# Designing a minibinder against a prevent-host-death protein

The binder covers a mostly helical surface of the prevent-host-death protein from an unclassified Aurantimicrobium, where acidic side chains lie beside small polar and hydrophobic ones. All structures here are models, and every verdict on binding is a prediction drawn from them, not a measurement.

Target: MSVTLERKVFQSSELSRQPLPVFEAATVEPVEITRRDDDTLVLMSKRENDARDRLLELAAQIIAITVEDDPRPLGERCADVFNWMWALDAVDREQCALDLIRASRASFATKKAYLAMTELASWQATAAALADDLSNEPIQWHDINEPVEKP

Starting binder, 87 residues: SSLVEVLDEIARRLEALGVSEDVQAEFASYKREIEEAIARGDPERKRYYLVRAVKHLNKVFAELDPEDPANFQKRLLSREGVKGLLQ

This is the structural model for those sequences.
């Protein structure tokens, strides 16, 4: 059973007269823009739209994996598609696969794509750290309040 | 410094960042398991929970800056520091 989510609604005239409140709302979550004689539009951040596209792609890949007649553990089957998972050991590959499935289900149930996308980003970053040629360099602590420069 | 000291500092920094109590409690549970594994001399269990602790931190960073999770990872601990925890 899925949760029905309500969106904030603005009229196109509101967007024309006072765009900033509409943009601020749309940055937080998708909003609806009603038009007098045309279909209602949805306005959302590019980040939200890209996350939704990524969620659909992930879900399609998971479906393709799970419907195959393959007796191997789920983690191995997923790693053949998401090759970065091979940096994980067998126990971690299986947990990663389960986490991605559960987060995807949560994303579809709540319509919050970020639930699945943050889980994916988390495991990818962990796998990358395991894959890198590691060294015994000292721990470097950052100032929590200082902005980090882009690479 | 010891792994335990690093984990203690991470816990303090998570609190300073103002992450939720649930996030702090989950990290604390992994930290306890790592400490117990060290006391028992169980390197497989230590690595198991260390990976989970690192994965948890990466999720925290992704949630704090969904546009650039690596940017928030740098605000707490360098990428080289995270790799060092996995050694």
């Amino acid at each position: 059973m899925s949760v029905t989510l309500e969106r904030k609604v603005f009229q196109s005239s509101e967007l024309s007269r006072q765009p900033l409140p509409v943009f601020e709302a749309a940055t937080v979550e998708p909003v609806e823009i009603t038009r007098r004689d045309d279909d209602t539009l949805v306005l959302m951040s590019k980040r939200e739209n890209d996350a939704r596209d990524r969620l659909l792609e992930l879900a399609a890949q998971i479906i393709a994996i799970t419907v195959e007649d393959d007796p191997r553990p789920l983690g191995e089957r997923c790693a053949d598609v998401f090759n970065w998972m091979w940096a994980l050991d067998a126990v971690d590959r299986e947990q990663c696969a389960l986490d991605l499935i559960r987060a995807s289900r949560a994303s579809f149930a709540t319509k919050k794509a970020y639930l699945a996308m943050t889980e994916l980003a988390s495991w990818q970053a962990t796998a990358a750290a395991l894959a890198d040629d590691l060294s015994n360099e000292p721990i470097q602590w950052h100032d929590i309040n200082e902005p980090v420069e882009k690479p | 410094s010891s792994l335990v000291e690093v984990l203690d500092e991470i816990a303090r920094r998570l609190e300073a960042l103002g992450v939720s109590e649930d996030v702090q409690a989950e990290f604390a549970s992994y930290k306890r398991e790592i400490e117990e594994a060290i006391a028992r001399g169980d390197p497989e269990r230590k690595r198991y929970y260390l990976v989970r602790a690192v994965k948890h931190l990466n999720k925290v960073f992704a949630e704090l800056d969904p546009e650039d999770p690596a940017n928030f990872q740098k605000r707490l601990l360098s990428r080289e520091g995270v790799k060092g925890l996995l050694q």

Initially, the binder's helix 3 makes most of the contacts. Each candidate carries mutations to the template, the best design so far, and is compared with it. Target residues are marked as such; all others belong to the binder.

1. Mutating asparagine 58 to glutamate in helix 3 and leucine 86 to phenylalanine in helix 5 is predicted to diminish binding sharply. Asn58 lay against target Ser122 and Ala125 and hydrogen-bonded to target Thr126, while Leu86 had no stable contact. The candidate cannot be placed reliably, perhaps because a longer, charged side chain fits poorly at 58.

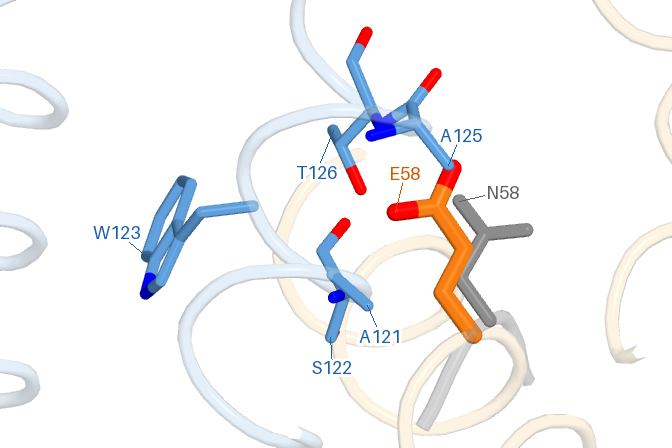
Asparagine 58 to glutamate, overlaid on the template's pose near target Ser122, Ala125 and Thr126, with the old side chain gray, the new one orange and target residues blue. Only one of the repeated predictions is pictured each time, with dashes for its possible hydrogen bonds; the description keeps to bonds found in a majority of the models.

2. With asparagine 58 to threonine and lysine 59 to serine, both in helix 3, the candidate ranks far worse. No dependable pose emerges. Serine cannot reproduce Lys59's salt bridge to target Glu119, and threonine may fall short of target Thr126, so either could be responsible.

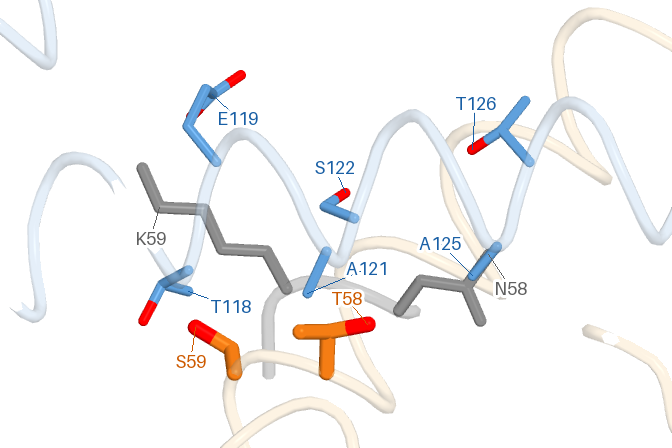
Asparagine 58 to threonine and lysine 59 to serine, with target Glu119, Ser122 and Thr126.

3. Alanine 16 to leucine in helix 1, with tyrosine 48 to leucine in helix 3, ranks worse. Position 16 stays clear of the target. Tyr48 rested on target Val91, whereas leucine only grazes target Val91 and Asp92, and the binder moves. The broad ring probably fills this spot better.

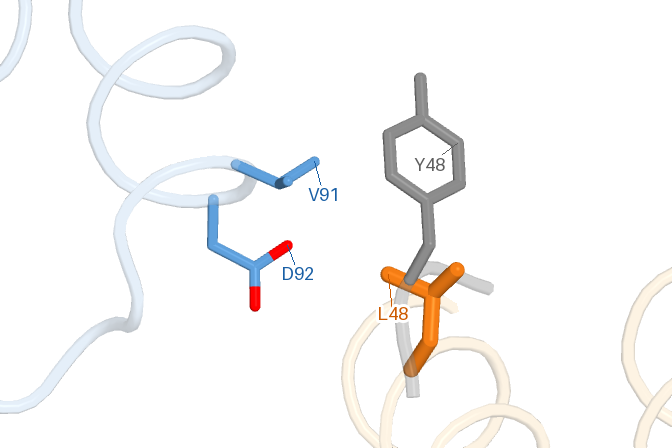
Tyrosine 48 to leucine, with target Val91 and Asp92.

4. Glutamate 9 to aspartate in helix 1 and lysine 55 to arginine in helix 3 are predicted to diminish binding greatly. Glu9 had no lasting contact, but Lys55 formed salt bridges with target Asp99 and Glu119 and lay against target Trp123 and Thr126. Arginine keeps the charge, yet its bulkier tip may not fit; the resulting pose is too uncertain to tell.

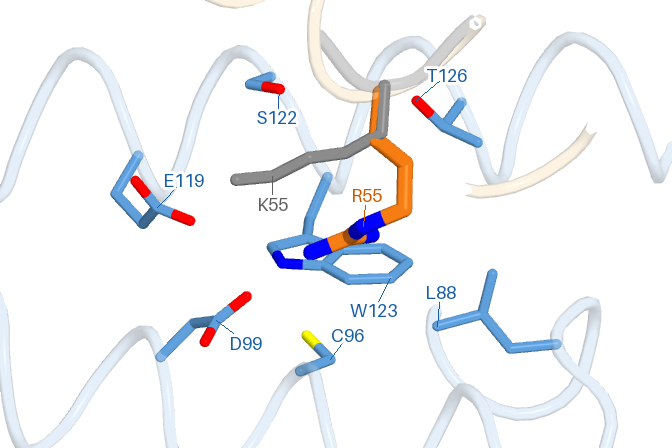
Lysine 55 to arginine, overlaid on the template's pose among target Asp99, Glu119 and Trp123.

5. Valine 6 to methionine in helix 1, with leucine 77 to arginine in a loop, leaves the ranking about the same. Val6 touched target Trp141, and Leu77 brushed target Ile139 and His142. In a shifted pose neither replacement holds a contact, suggesting that these mattered little.

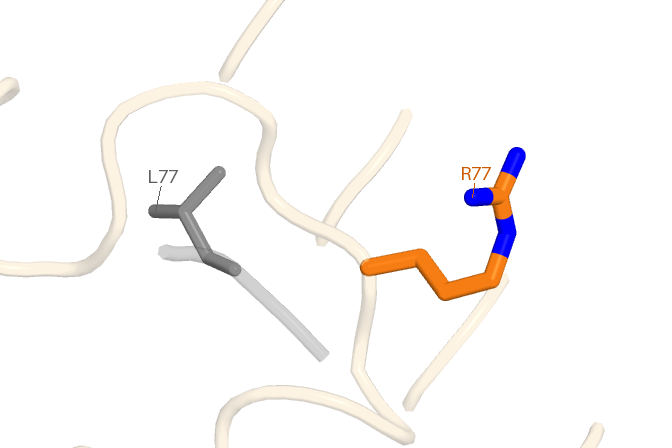
Leucine 77 to arginine, with the old binder overlaid on the new pose and no target residue near enough to draw.

6. Alanine 39 to lysine in helix 2 and proline 66 to tyrosine in helix 3 are predicted to boost binding greatly, and this candidate becomes the template. Position 39 stays off the interface. Pro66 scarcely reached target Arg47, but tyrosine packs against target Arg47 and Tyr114, makes a backbone hydrogen bond with that arginine, and hydrogen-bonds to target Glu48. The pose shifts, and Leu86 meets target Leu134. A ring with a polar tip suits this mixed patch and likely explains the gain, though it is not tested alone.

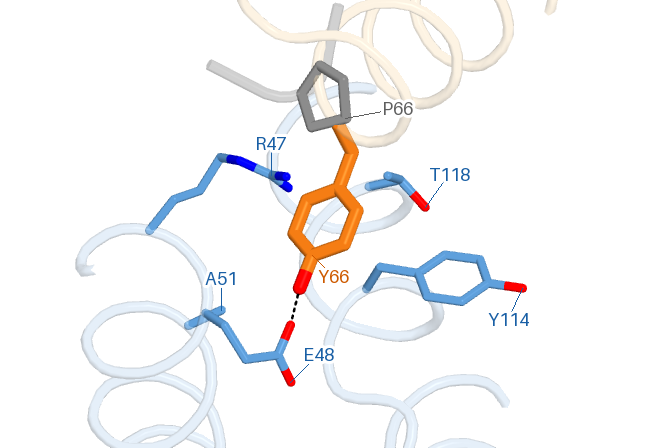
Proline 66 to tyrosine, with target Arg47, Glu48 and Tyr114.

7. Next, arginine 13 to threonine in helix 1 and glycine 81 to arginine in helix 5 rank about level with the template. Threonine gives up Arg13's packing on target Trp141 and its hydrogen bond to the backbone of target His142, and other helix 1 contacts fade. Arg81 now lies against that tryptophan, possibly compensating.

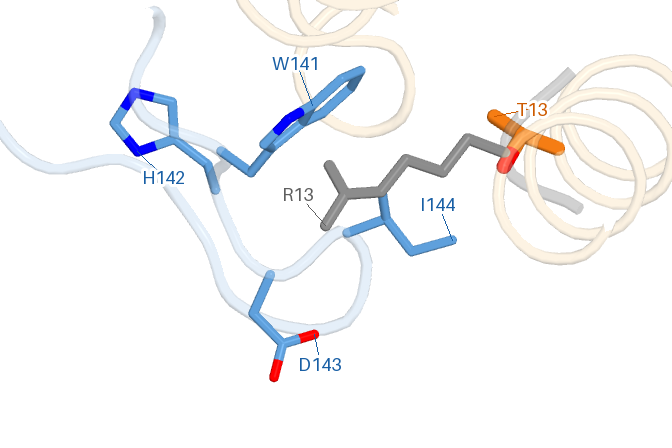
Arginine 13 to threonine, with target Trp141 and His142.

8. Predicted binding hardly changes with leucine 77 to glutamate in the loop and leucine 86 to phenylalanine in helix 5. Position 77 lets go of target Trp141, as do Glu9 and Arg13 as the pose shifts. Phe86 keeps target Leu130 and trades target Leu134 for Ala129. Its tolerance here points toward Glu58 as the first candidate's problem, although the templates differ.

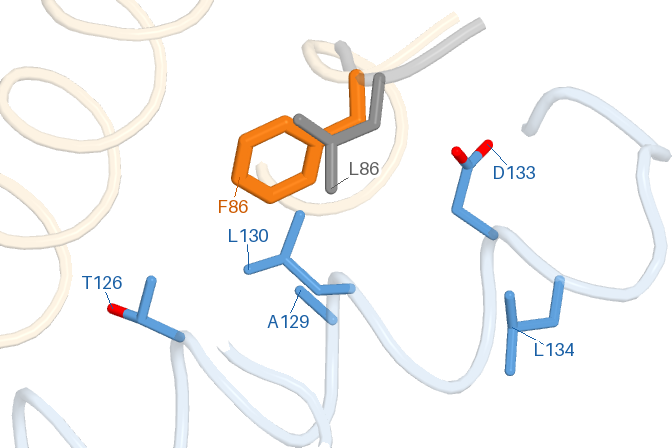
Leucine 86 to phenylalanine, with target Ala129, Leu130 and Leu134.

9. Lysine 55 to arginine in helix 3, now with valine 82 to alanine in helix 5, ranks far worse. Arg55 keeps the salt bridge to target Glu119 but loses target Asp99 and Thr126. Ala82 gives up a faint touch on target Ala129, and Leu86 leaves target Leu134. Arginine recurring with a different partner suggests that this site needs lysine's shape as well as its charge.

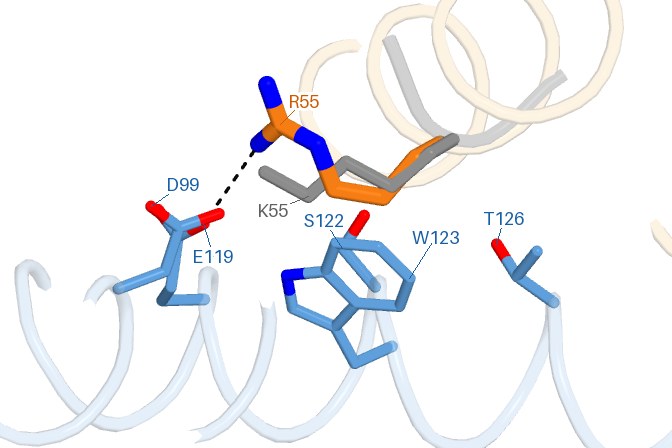
Lysine 55 to arginine, with target Asp99, Glu119 and Thr126.

10. The candidate with glutamate 63 to lysine in helix 3 and phenylalanine 72 to tyrosine in helix 4 ranks much like the template. Position 63 sits against target Thr118 with either charge, so charge seems secondary there. Tyr72 loses phenylalanine's contact with target Lys150 at no evident cost.

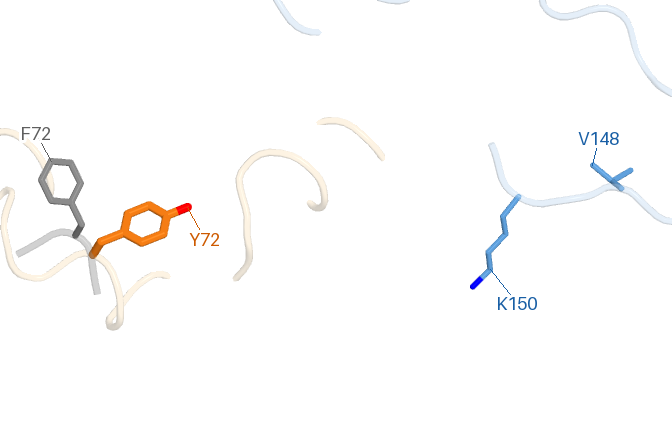
Phenylalanine 72 to tyrosine, with target Val148 and Lys150.

11. Valine 51 to threonine in helix 3 and leucine 86 to valine in helix 5 make little difference to predicted binding. Both original residues packed against target Leu130; the polar Thr51 merely skims it, and the shorter Val86 only brushes target Ala129. New contacts, including Ala16 on target Ile144 and Phe72 on target Pro151, may offset this.

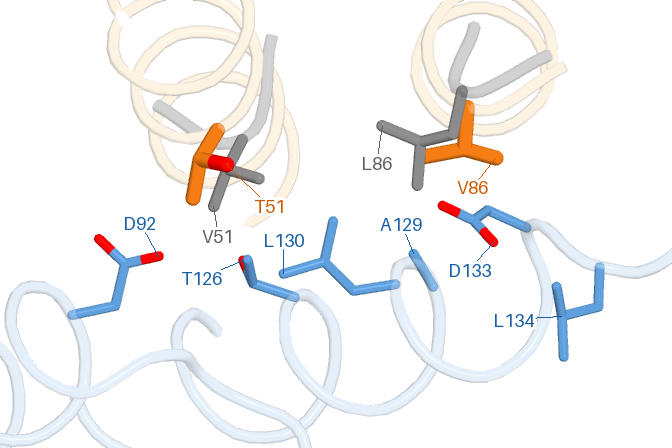
Leucine 86 to valine and valine 51 to threonine, with target Ala129, Leu130 and Leu134.

12. Together, arginine 13 to leucine in helix 1 and lysine 55 to glutamate in helix 3 rank far worse. The model finds no trustworthy placement. Since Arg13 was replaced earlier without penalty, the likelier cause is repulsion between Glu55 and lysine's former partners, target Asp99 and Glu119.

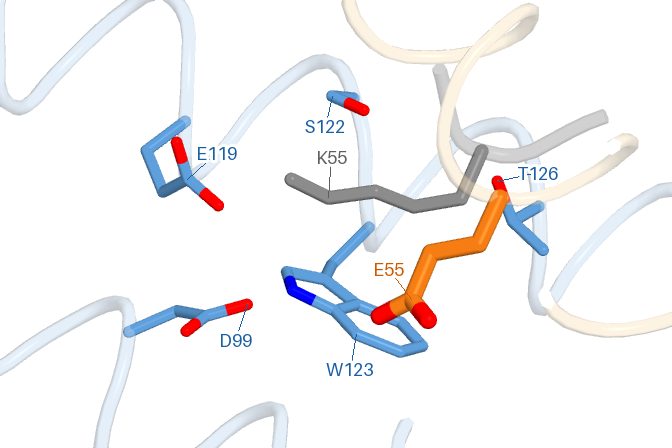
Lysine 55 to glutamate, overlaid on the template's pose near target Asp99 and Glu119.

13. Alanine 62 to valine in helix 3, with proline 69 to glutamate in the following loop, leaves predicted binding essentially unchanged. The larger valine keeps target Thr118 and adds target Ala121. Glu69 loses proline's contact with target Arg47 and forms no salt bridge despite its opposite charge. Gain and loss may cancel.

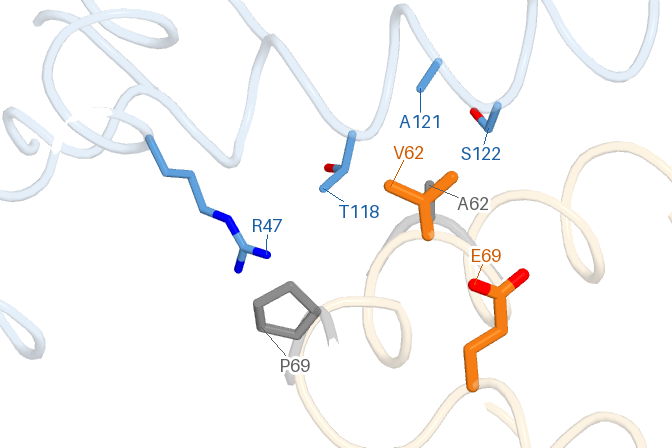
Alanine 62 to valine and proline 69 to glutamate, with target Arg47, Thr118 and Ala121.

14. Valine 4 to isoleucine in helix 1 and isoleucine 38 to glutamate in helix 2 are predicted to boost binding, and both pass into the template. Neither position holds a target contact before or after. Elsewhere, Ala16, Phe72 and Arg75 gain target Ile144, Pro151 and Val148, respectively, while some packing on target Trp141 and Leu134 disappears. The effect is presumably indirect, and the contacts do not establish its cause.

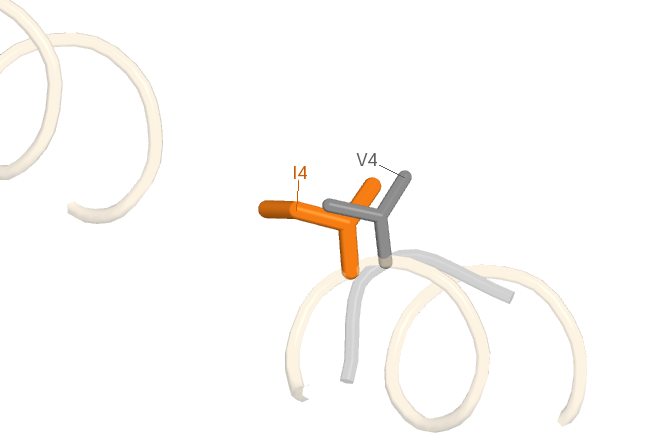
Valine 4 to isoleucine, with no target residue near enough to draw.

15. Leucine 76 to alanine in helix 4 and serine 78 to leucine in the adjoining loop rank about even with the template. The smaller Ala76 retains target His142 but not Val148, and position 78 leaves target Trp141. Val51 and Tyr66 pick up packing elsewhere, consistent with an adaptable periphery.

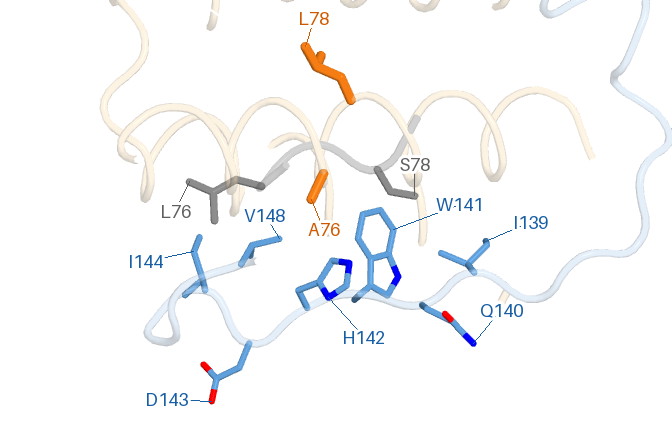
Leucine 76 to alanine and serine 78 to leucine, with target Trp141, His142 and Val148.

16. Predicted binding is greatly diminished by arginine 13 to lysine in helix 1 with lysine 59 to phenylalanine in helix 3. In a shifted pose, Lys13 hydrogen-bonds to the backbone of target Ile144 instead of His142. Phe59 lies against target Thr118, Glu119 and Ser122 but cannot form a salt bridge. Losing that charge pair is the likelier cause, and would fit the earlier result with serine.

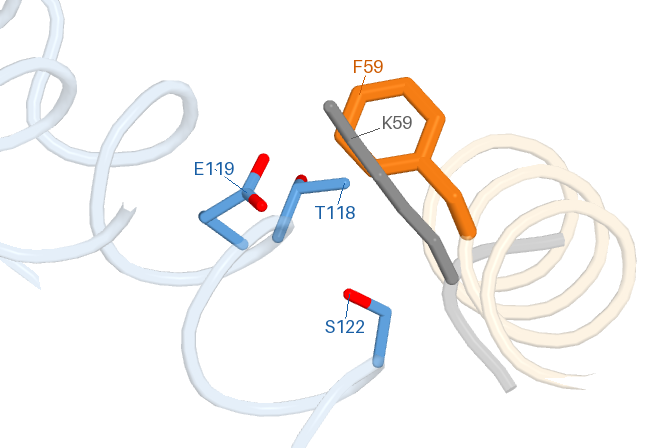
Lysine 59 to phenylalanine, with target Thr118, Glu119 and Ser122.

17. Reverting tyrosine 66 to proline in helix 3, alongside phenylalanine 72 to leucine in helix 4, ranks far worse. Proline loses tyrosine's hold on target Arg47, Glu48 and Tyr114, while Leu72 keeps target Val148 but drops Lys150 and Pro151. A new salt bridge from Arg79 to target Asp132 does not make up the difference. This supports a role for Tyr66, though Leu72 may contribute.

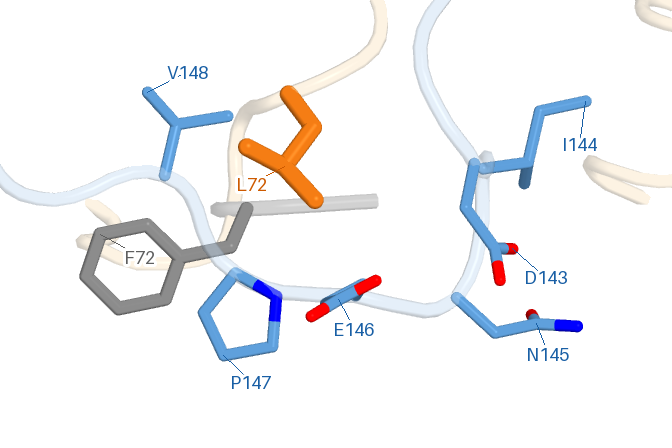
Phenylalanine 72 to leucine, with the old binder overlaid on the new pose beside target Asp143 through Val148.

18. Glutamine 73 to leucine in helix 4 and glutamine 87 to aspartate at the binder's C-terminus are predicted to diminish binding steeply. The glutamines touched target Val148 and Leu134, respectively. Both contacts vanish, the pose shifts, and Phe72 also leaves target Val148. Nearby target acids might repel Asp87, but the contacts do not clearly explain so large a drop.

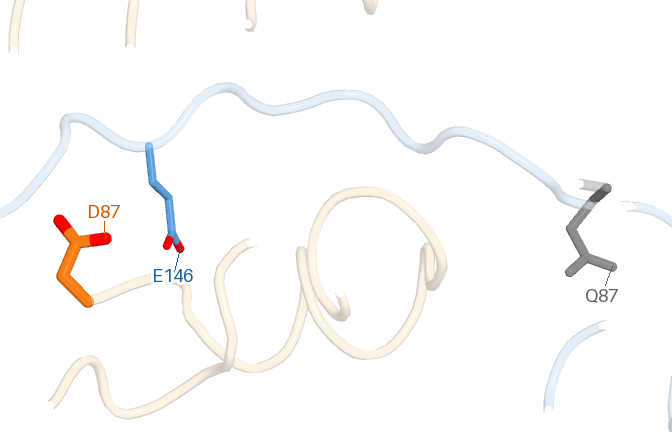
Glutamine 87 to aspartate, with the old binder overlaid on the new pose near target Glu146.

The best design is candidate 14, which carries Ile4, Glu38, Lys39 and Tyr66. It ranks far better than the start, and its interface is modelled with confidence.

Final binder: SSLIEVLDEIARRLEALGVSEDVQAEFASYKREIEEAEKRGDPERKRYYLVRAVKHLNKVFAELDYEDPANFQKRLLSREGVKGLLQ

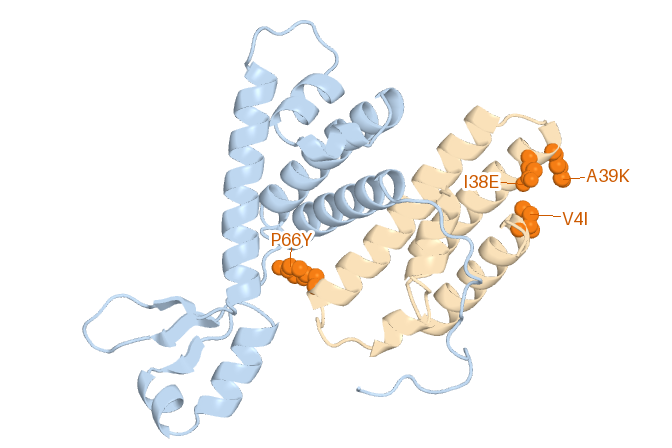
The final complex, with the target pale blue, the binder pale orange and side chains that differ from the start as orange spheres.

The predictions favor an interface carried by the binder's helix 3: lysines at 55 and 59 facing target Glu119, a compact neutral asparagine at 58 bonding to target Thr126, and tyrosines at 48 and 66, the former on target Val91 and the latter among target Arg47, Glu48 and Tyr114. The binder's Arg47 and Arg52 add salt bridges to target Asp92, though neither is varied. Contacts around target Trp141 and Leu130 look more forgiving, while Phe72, Gln73 and Gln87 are safest retained. Because mutations always come in pairs, these assignments are inferences, but the predictions argue against arginine or glutamate at 55, glutamate or threonine at 58, losing the positive charge at 59, and giving up either tyrosine.